# Mutating a nanobody against nucleoid-associated protein COA43_06135

The nanobody covers a surface of COA43_06135, a nucleoid-associated protein from Pseudomonadota, made of a glycine-rich turn, an acidic loop, and helices mixing hydrophobic and acidic side chains.

Target: MKDIMGLMKQAKTMQEKMEHAKAQVADLVAEGNSGGGLVRLTISGEGHMQSLKIDPVLVDKDEIEILEDLVIAAFHDAKVKMDQKQQETMKSAMGDLQLPPGLDMPF

Starting nanobody: QVQLVESGGGLVQAGGSLRLSCAASGFTVSLSLMAWYRQAPGKQRELVAAILRTGKTSYADFVKGRFTISRGNAKNTVYLQMNSLSVEDTAVYYCATFLQLPGGQLEEYWGQGTQVTVSS

Backbone model:
Amino acid sequence: MKDIMGLMKQAKTMQEKMEHAKAQVADLVAEGNSGGGLVRLTISGEGHMQSLKIDPVLVDKDEIEILEDLVIAAFHDAKVKMDQKQQETMKSAMGDLQLPPGLDMPF
Amino acid sequence: QVQLVESGGGLVQAGGSLRLSCAASGFTVSLSLMAWYRQAPGKQRELVAAILRTGKTSYADFVKGRFTISRGNAKNTVYLQMNSLSVEDTAVYYCATFLQLPGGQLEEYWGQGTQVTVSS
């Protein structure tokens, strides 16, 4: 009884920490950059693009392809940075969790 | 393989001029966006000038008409003519291009840079 109650309490604590970590991840912002700053954008931890800044030199009807390529590259850069932030946030949130001696996680 | 090699930097007195060159290989300059950047010690790299495939050019505000980007298509080279230089123009100057590889991914190529030092 006592050992089972201890495991259930630790499992609940882990669930609460994971939910908190997921909320922290959702609030993250990462900035992506391409062309040495010609395109800059931000994304959220939920993957939504929140801002996009394009250097006026790229605004040319005959050069649409390079603009498109630089936007895609800036998003890739932001995604790489976001993945790193998410990994660090999850590590920090989960690093304090410990399994009871001799037992695996119920999940 | 893509390479960019800057040259033409050096020491110049304020009010003087320098012409930077960026010799390119592995791609065609006239079919590409080419740009010059600079980085002074302790500062972030900043755009100086860009030239599109169409020949459209753009300059940072601090250039104030003193610099001209151009290209020599026969030599596959991009130039930066810098006139009326001041101490604030002291930096390492880089040329760069951005090319789409097969599969749609853009790659950035940077030269190693050339030092410009303006003495008062």

Numbering is sequential along each chain, not by an antibody scheme. The binder's CDR2 lies along target P56 to E63, while its CDR3 reaches target G35 and the helix bearing D69 and L70.

All structures and binding effects here are computed, not measured. Each trial mutates the baseline, the best design so far.

## L52R and R53H

Does L52R with R53H compromise binding? Yes, severely, by prediction. In the baseline, binder L52 packs against target V57, D60 and E63, and binder R53 forms a salt bridge with E63. The variant has no reliable pose, so its contacts are unknown.

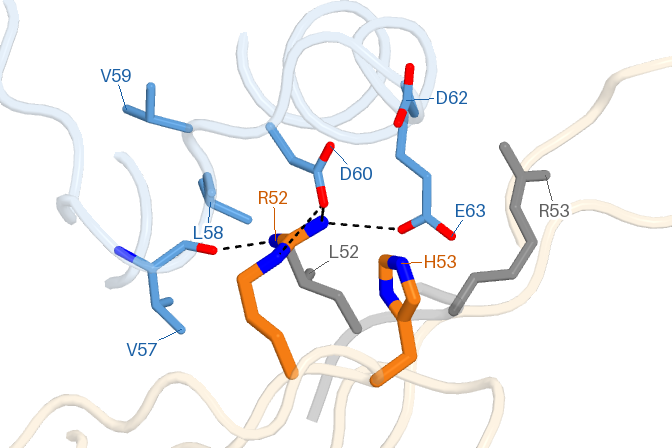
L52R and R53H near target V57, D60 and E63, with old side chains gray, new ones orange and target residues blue. Only one of the repeated predictions is pictured each time, with dashes for its possible hydrogen bonds; only those that persist from model to model count as bonds in the text.

## S58Y and F98Y

Where does S58Y with F98Y land? Far below the baseline in predicted binding. Binder S58 rests on target V57, and binder F98 on target G35 and L70. Tyrosines may crowd these sites, though no dependable pose shows it.

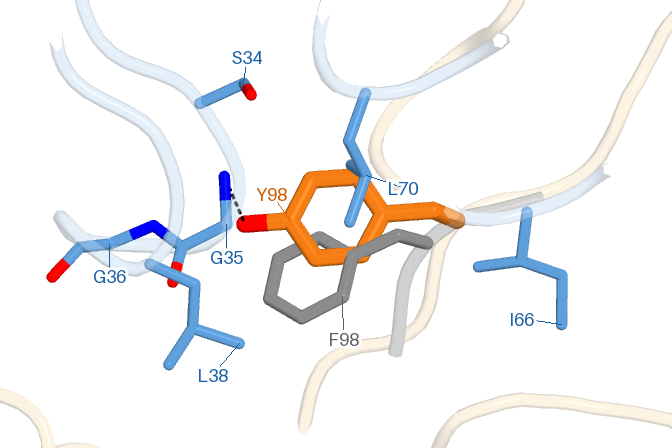
F98Y near target G35, L38 and L70.

## L52H and R53K

Should L52H with R53K enhance or reduce affinity? It is expected to reduce it. Lysine keeps the positive charge by target E63, but histidine may suit target V57 less well than leucine. The new contacts are uncertain.

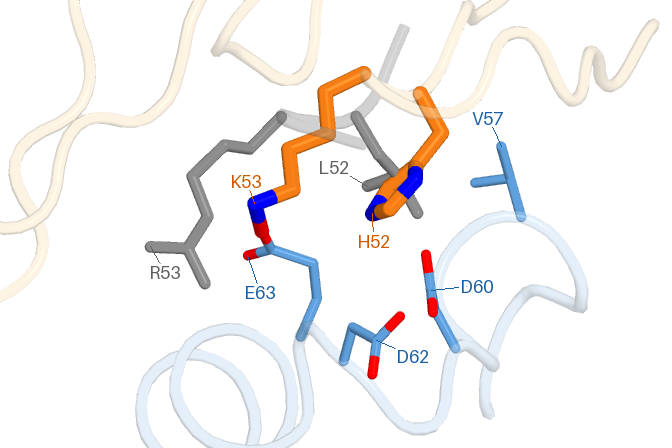
L52H and R53K near target V57, D60 and E63.

## L52V and R53N

Does L52V with R53N damage binding? It does; predicted binding suffers greatly. Both side chains shorten and the charge facing target E63 disappears, but without a trustworthy pose the cause stays open.

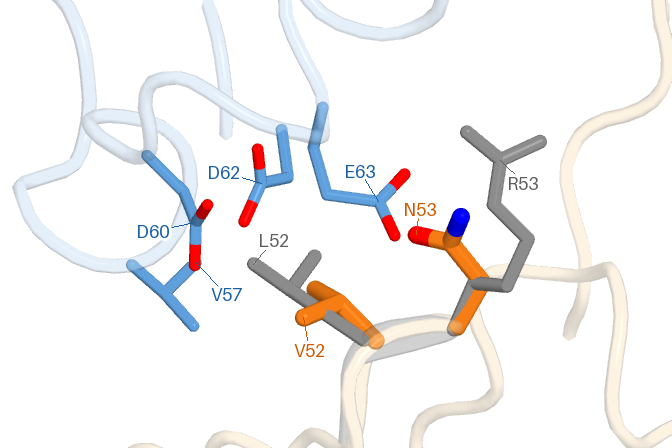
L52V and R53N laid onto the earlier pose, near target V57 and E63.

## R53K and E108D

Is R53K with E108D an upgrade? More of a predicted sidegrade, so the baseline stays. Binder K53 still contacts target E63, but loses the salt bridge and the hydrogen bond to target D62's backbone. Binder E108 hydrogen-bonds to target G35's backbone, whereas the shorter D108 only grazes G35 and G36. These bonds appear dispensable.

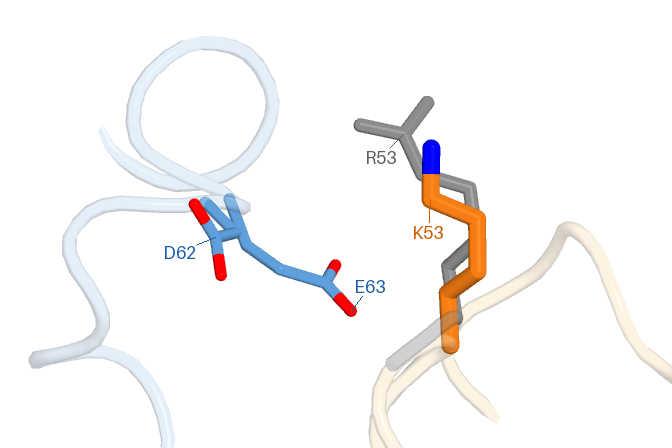
R53K near target D62 and E63.

## R53S

How does R53S change affinity? The prediction leaves it about unchanged, and the mutation is not kept. Serine replaces arginine's contacts with a hydrogen bond to target E63, suggesting that a small polar residue suffices.

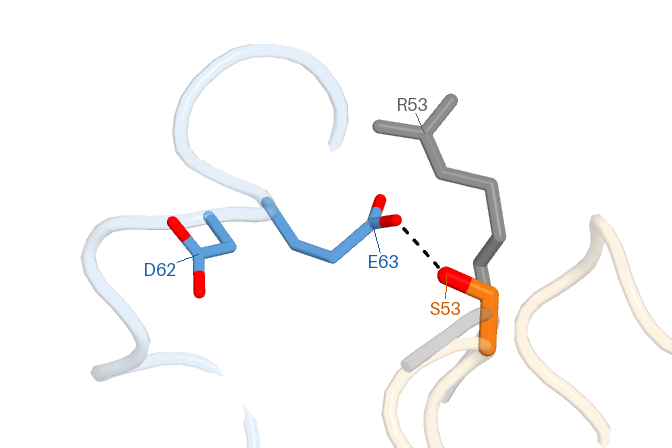
R53S near target D62 and E63.

## F98Y

Does F98Y alone compromise binding? Yes, modelled binding weakens. The added hydroxyl may be poorly accommodated where phenylalanine meets target G35 and L70, although the variant cannot be placed reliably.

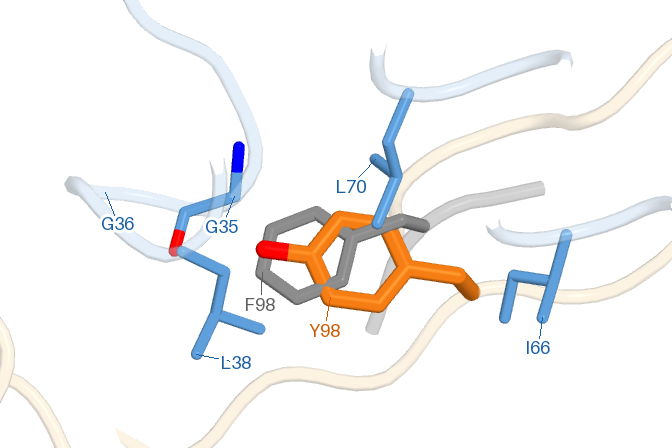
F98Y beside target G35, I66 and L70.

## R53N and E108R

Where does R53N with E108R land? Far below the baseline, as computed. Asparagine cannot form a salt bridge with target E63, and arginine reverses the binder's charge beside target G35. No clear pose emerges to distinguish these effects.

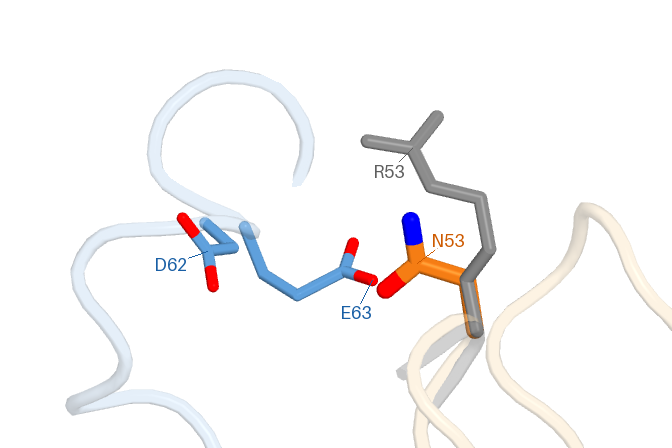
R53N laid onto the earlier pose, near target D62 and E63.

## K56N and L106I

Is K56N with L106I affinity-enhancing or affinity-reducing? It is expected to be enhancing, and both mutations enter the baseline. Binder N56 hydrogen-bonds to the target backbone at V57 instead of P56 and V59. Binder I106 keeps leucine's packing against target D69 and L70 but loses A73.

Nearby, binder S58 gains a hydrogen bond to target D55, and binder L52 and T54 gain packing against target L58 and D60, respectively. CDR2 may sit more snugly, though neither mutation can be credited alone.

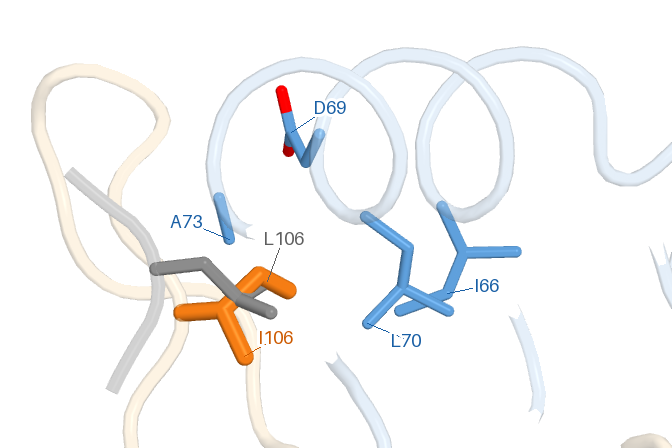
L106I near target D69, L70 and A73.

## L52W and E108Y

Does L52W with E108Y harm binding? It does, and the predicted loss is large. Bulky rings may not fit where binder L52 meets target V57 and L58, or where binder E108 meets target G35. Their placement is unresolved.

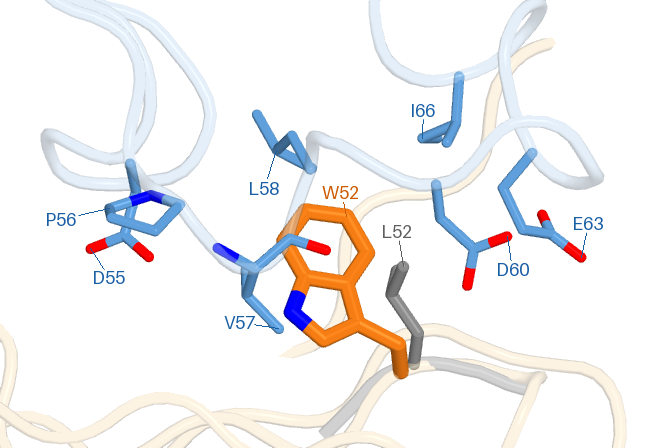
L52W laid onto the earlier pose, near target V57, L58 and E63.

## R53W

Is R53W an upgrade? No, a steep predicted downgrade, with no reliable pose. Arginine's salt bridge to target E63 is no longer possible, but serine and lysine manage without it on the earlier baseline, so tryptophan's bulk is the likelier problem.

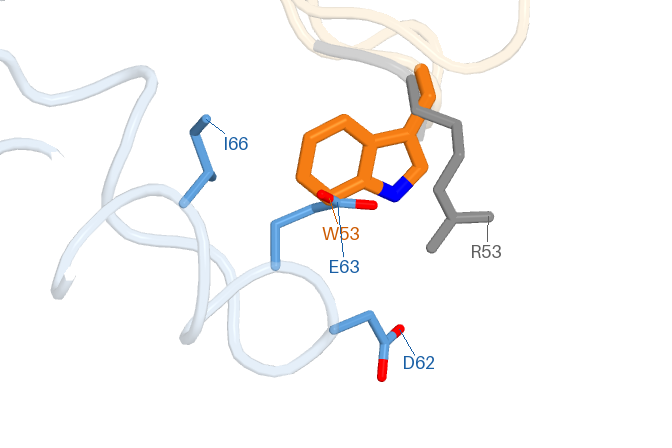
R53W laid onto the earlier pose, near target D62, E63 and I66.

## A50L and S58N

How does A50L with S58N change affinity? It is predicted to lower it. Both original residues touch target V57, and binder S58 hydrogen-bonds to target D55. Larger replacements may crowd this spot, though their contacts are uncertain.

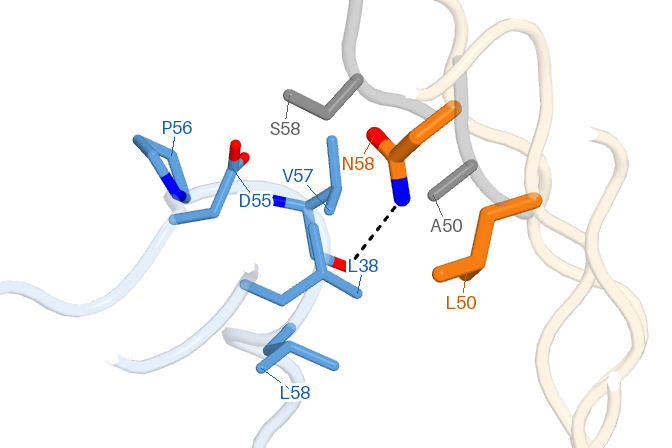
S58N and A50L near target D55 and V57.

## Q105R

Does Q105R compromise binding? No, it is a predicted improvement and joins the baseline. Neither side chain at this CDR3 position touches the target steadily, so contacts do not explain the gain. Longer-range attraction to the acidic surface is one possibility.

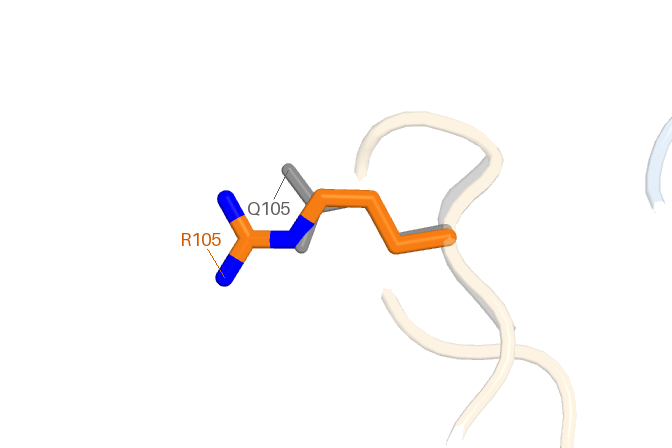
Q105R, with no target residue close enough to draw.

## N56K and Q100R

Where does N56K with Q100R land? Below the baseline in predicted binding. Binder Q100 packs against target I66 and hydrogen-bonds to D69; arginine trades both for a D69 salt bridge. Restoring binder K56 moves its hydrogen bond from target V57's backbone to V59's, and binder S58 loses target D55. Undoing the CDR2 arrangement may outweigh the new bridge, but neither mutation is isolated.

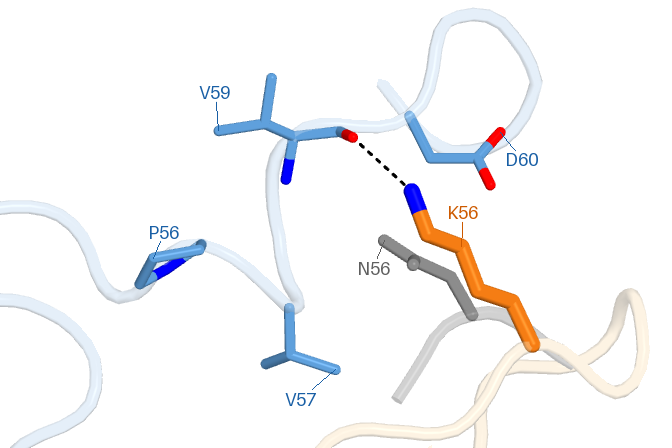
N56K near target V57, V59 and D60.

## E108I

Should E108I enhance or reduce affinity? It is expected to reduce it sharply, and no dependable pose emerges. Binder E108 hydrogen-bonds to target G35's backbone. Because the aspartate variant tolerates losing that bond, the trouble may be a branched, nonpolar group beside the glycine turn.

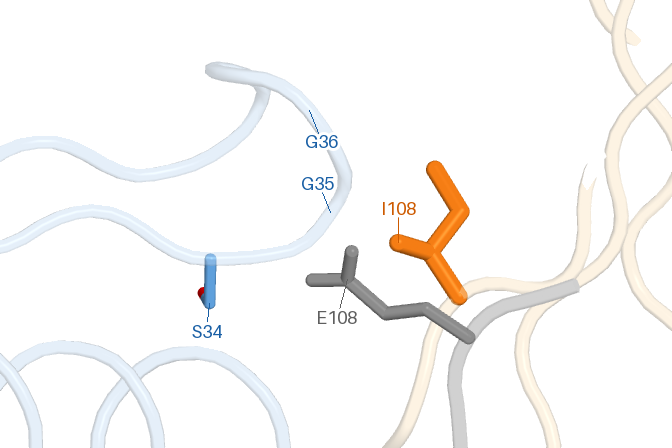
E108I near target S34, G35 and G36.

## L33V and R53Q

Does L33V with R53Q damage binding? It does; computed binding falls steeply. In CDR1, valine may fall short of target L38, which binder L33 touches, while glutamine removes the charge facing target E63. The pose is too uncertain to check either idea.

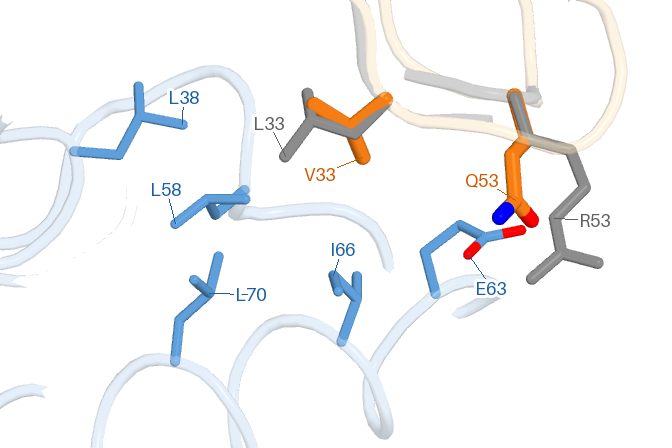
L33V and R53Q laid onto the earlier pose, near target L38 and E63.

## R53S and G104R

Is R53S with G104R an upgrade? Yes, a predicted upgrade, and both are kept. Binder G104 only brushes target D69, whereas R104 forms salt bridges with E68 and D69 and lies against D69 and I72. Binder S53 again hydrogen-bonds to target E63 in place of the salt bridge. Since R53S alone is neutral on the starting design, G104R probably supplies the gain.

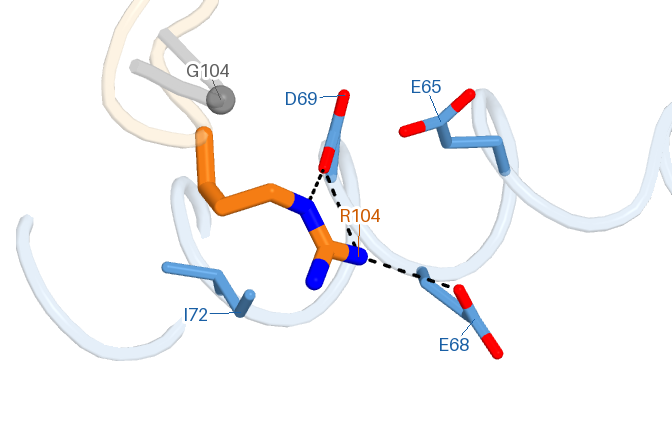
G104R near target E68, D69 and I72.

## What this target wants

The best design carries R53S, K56N, G104R, Q105R and L106I. It is predicted to bind far better than the start, with moderate confidence in its modelled interface.

Final nanobody: QVQLVESGGGLVQAGGSLRLSCAASGFTVSLSLMAWYRQAPGKQRELVAAILSTGNTSYADFVKGRFTISRGNAKNTVYLQMNSLSVEDTAVYYCATFLQLPGRRIEEYWGQGTQVTVSS

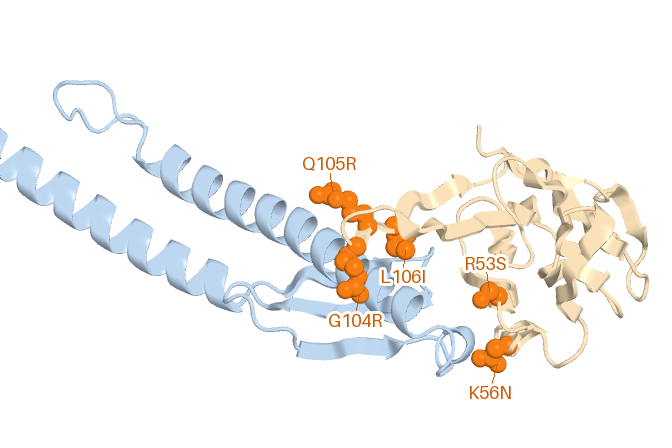
The final complex, target pale blue and binder pale orange, with side chains that differ from the start as orange spheres.

The predictions favor hydrophobic binder residues over the target's nonpolar patches: L33, L47 and F98 on target L38, L52 on target V57, and I106 on target L70. Framework Y37 and W110 cover the glycine turn.

In CDR2, they favor small residues at 50 and 58 beside target V57, and compact hydrogen-bonding ones at 53, 54 and 56 along the acidic loop and adjoining backbone. Position 53 also accepts arginine or lysine. In CDR3, they favor arginine at 104, facing the acidic helix, and at 105, with glutamine retained at 100 and an acidic residue at 108.

They disfavor tryptophan at binder position 53, tyrosine at 98 and isoleucine at 108. Every variant replacing binder L52 also fares worse, always alongside another mutation, so leucine remains the cautious choice there.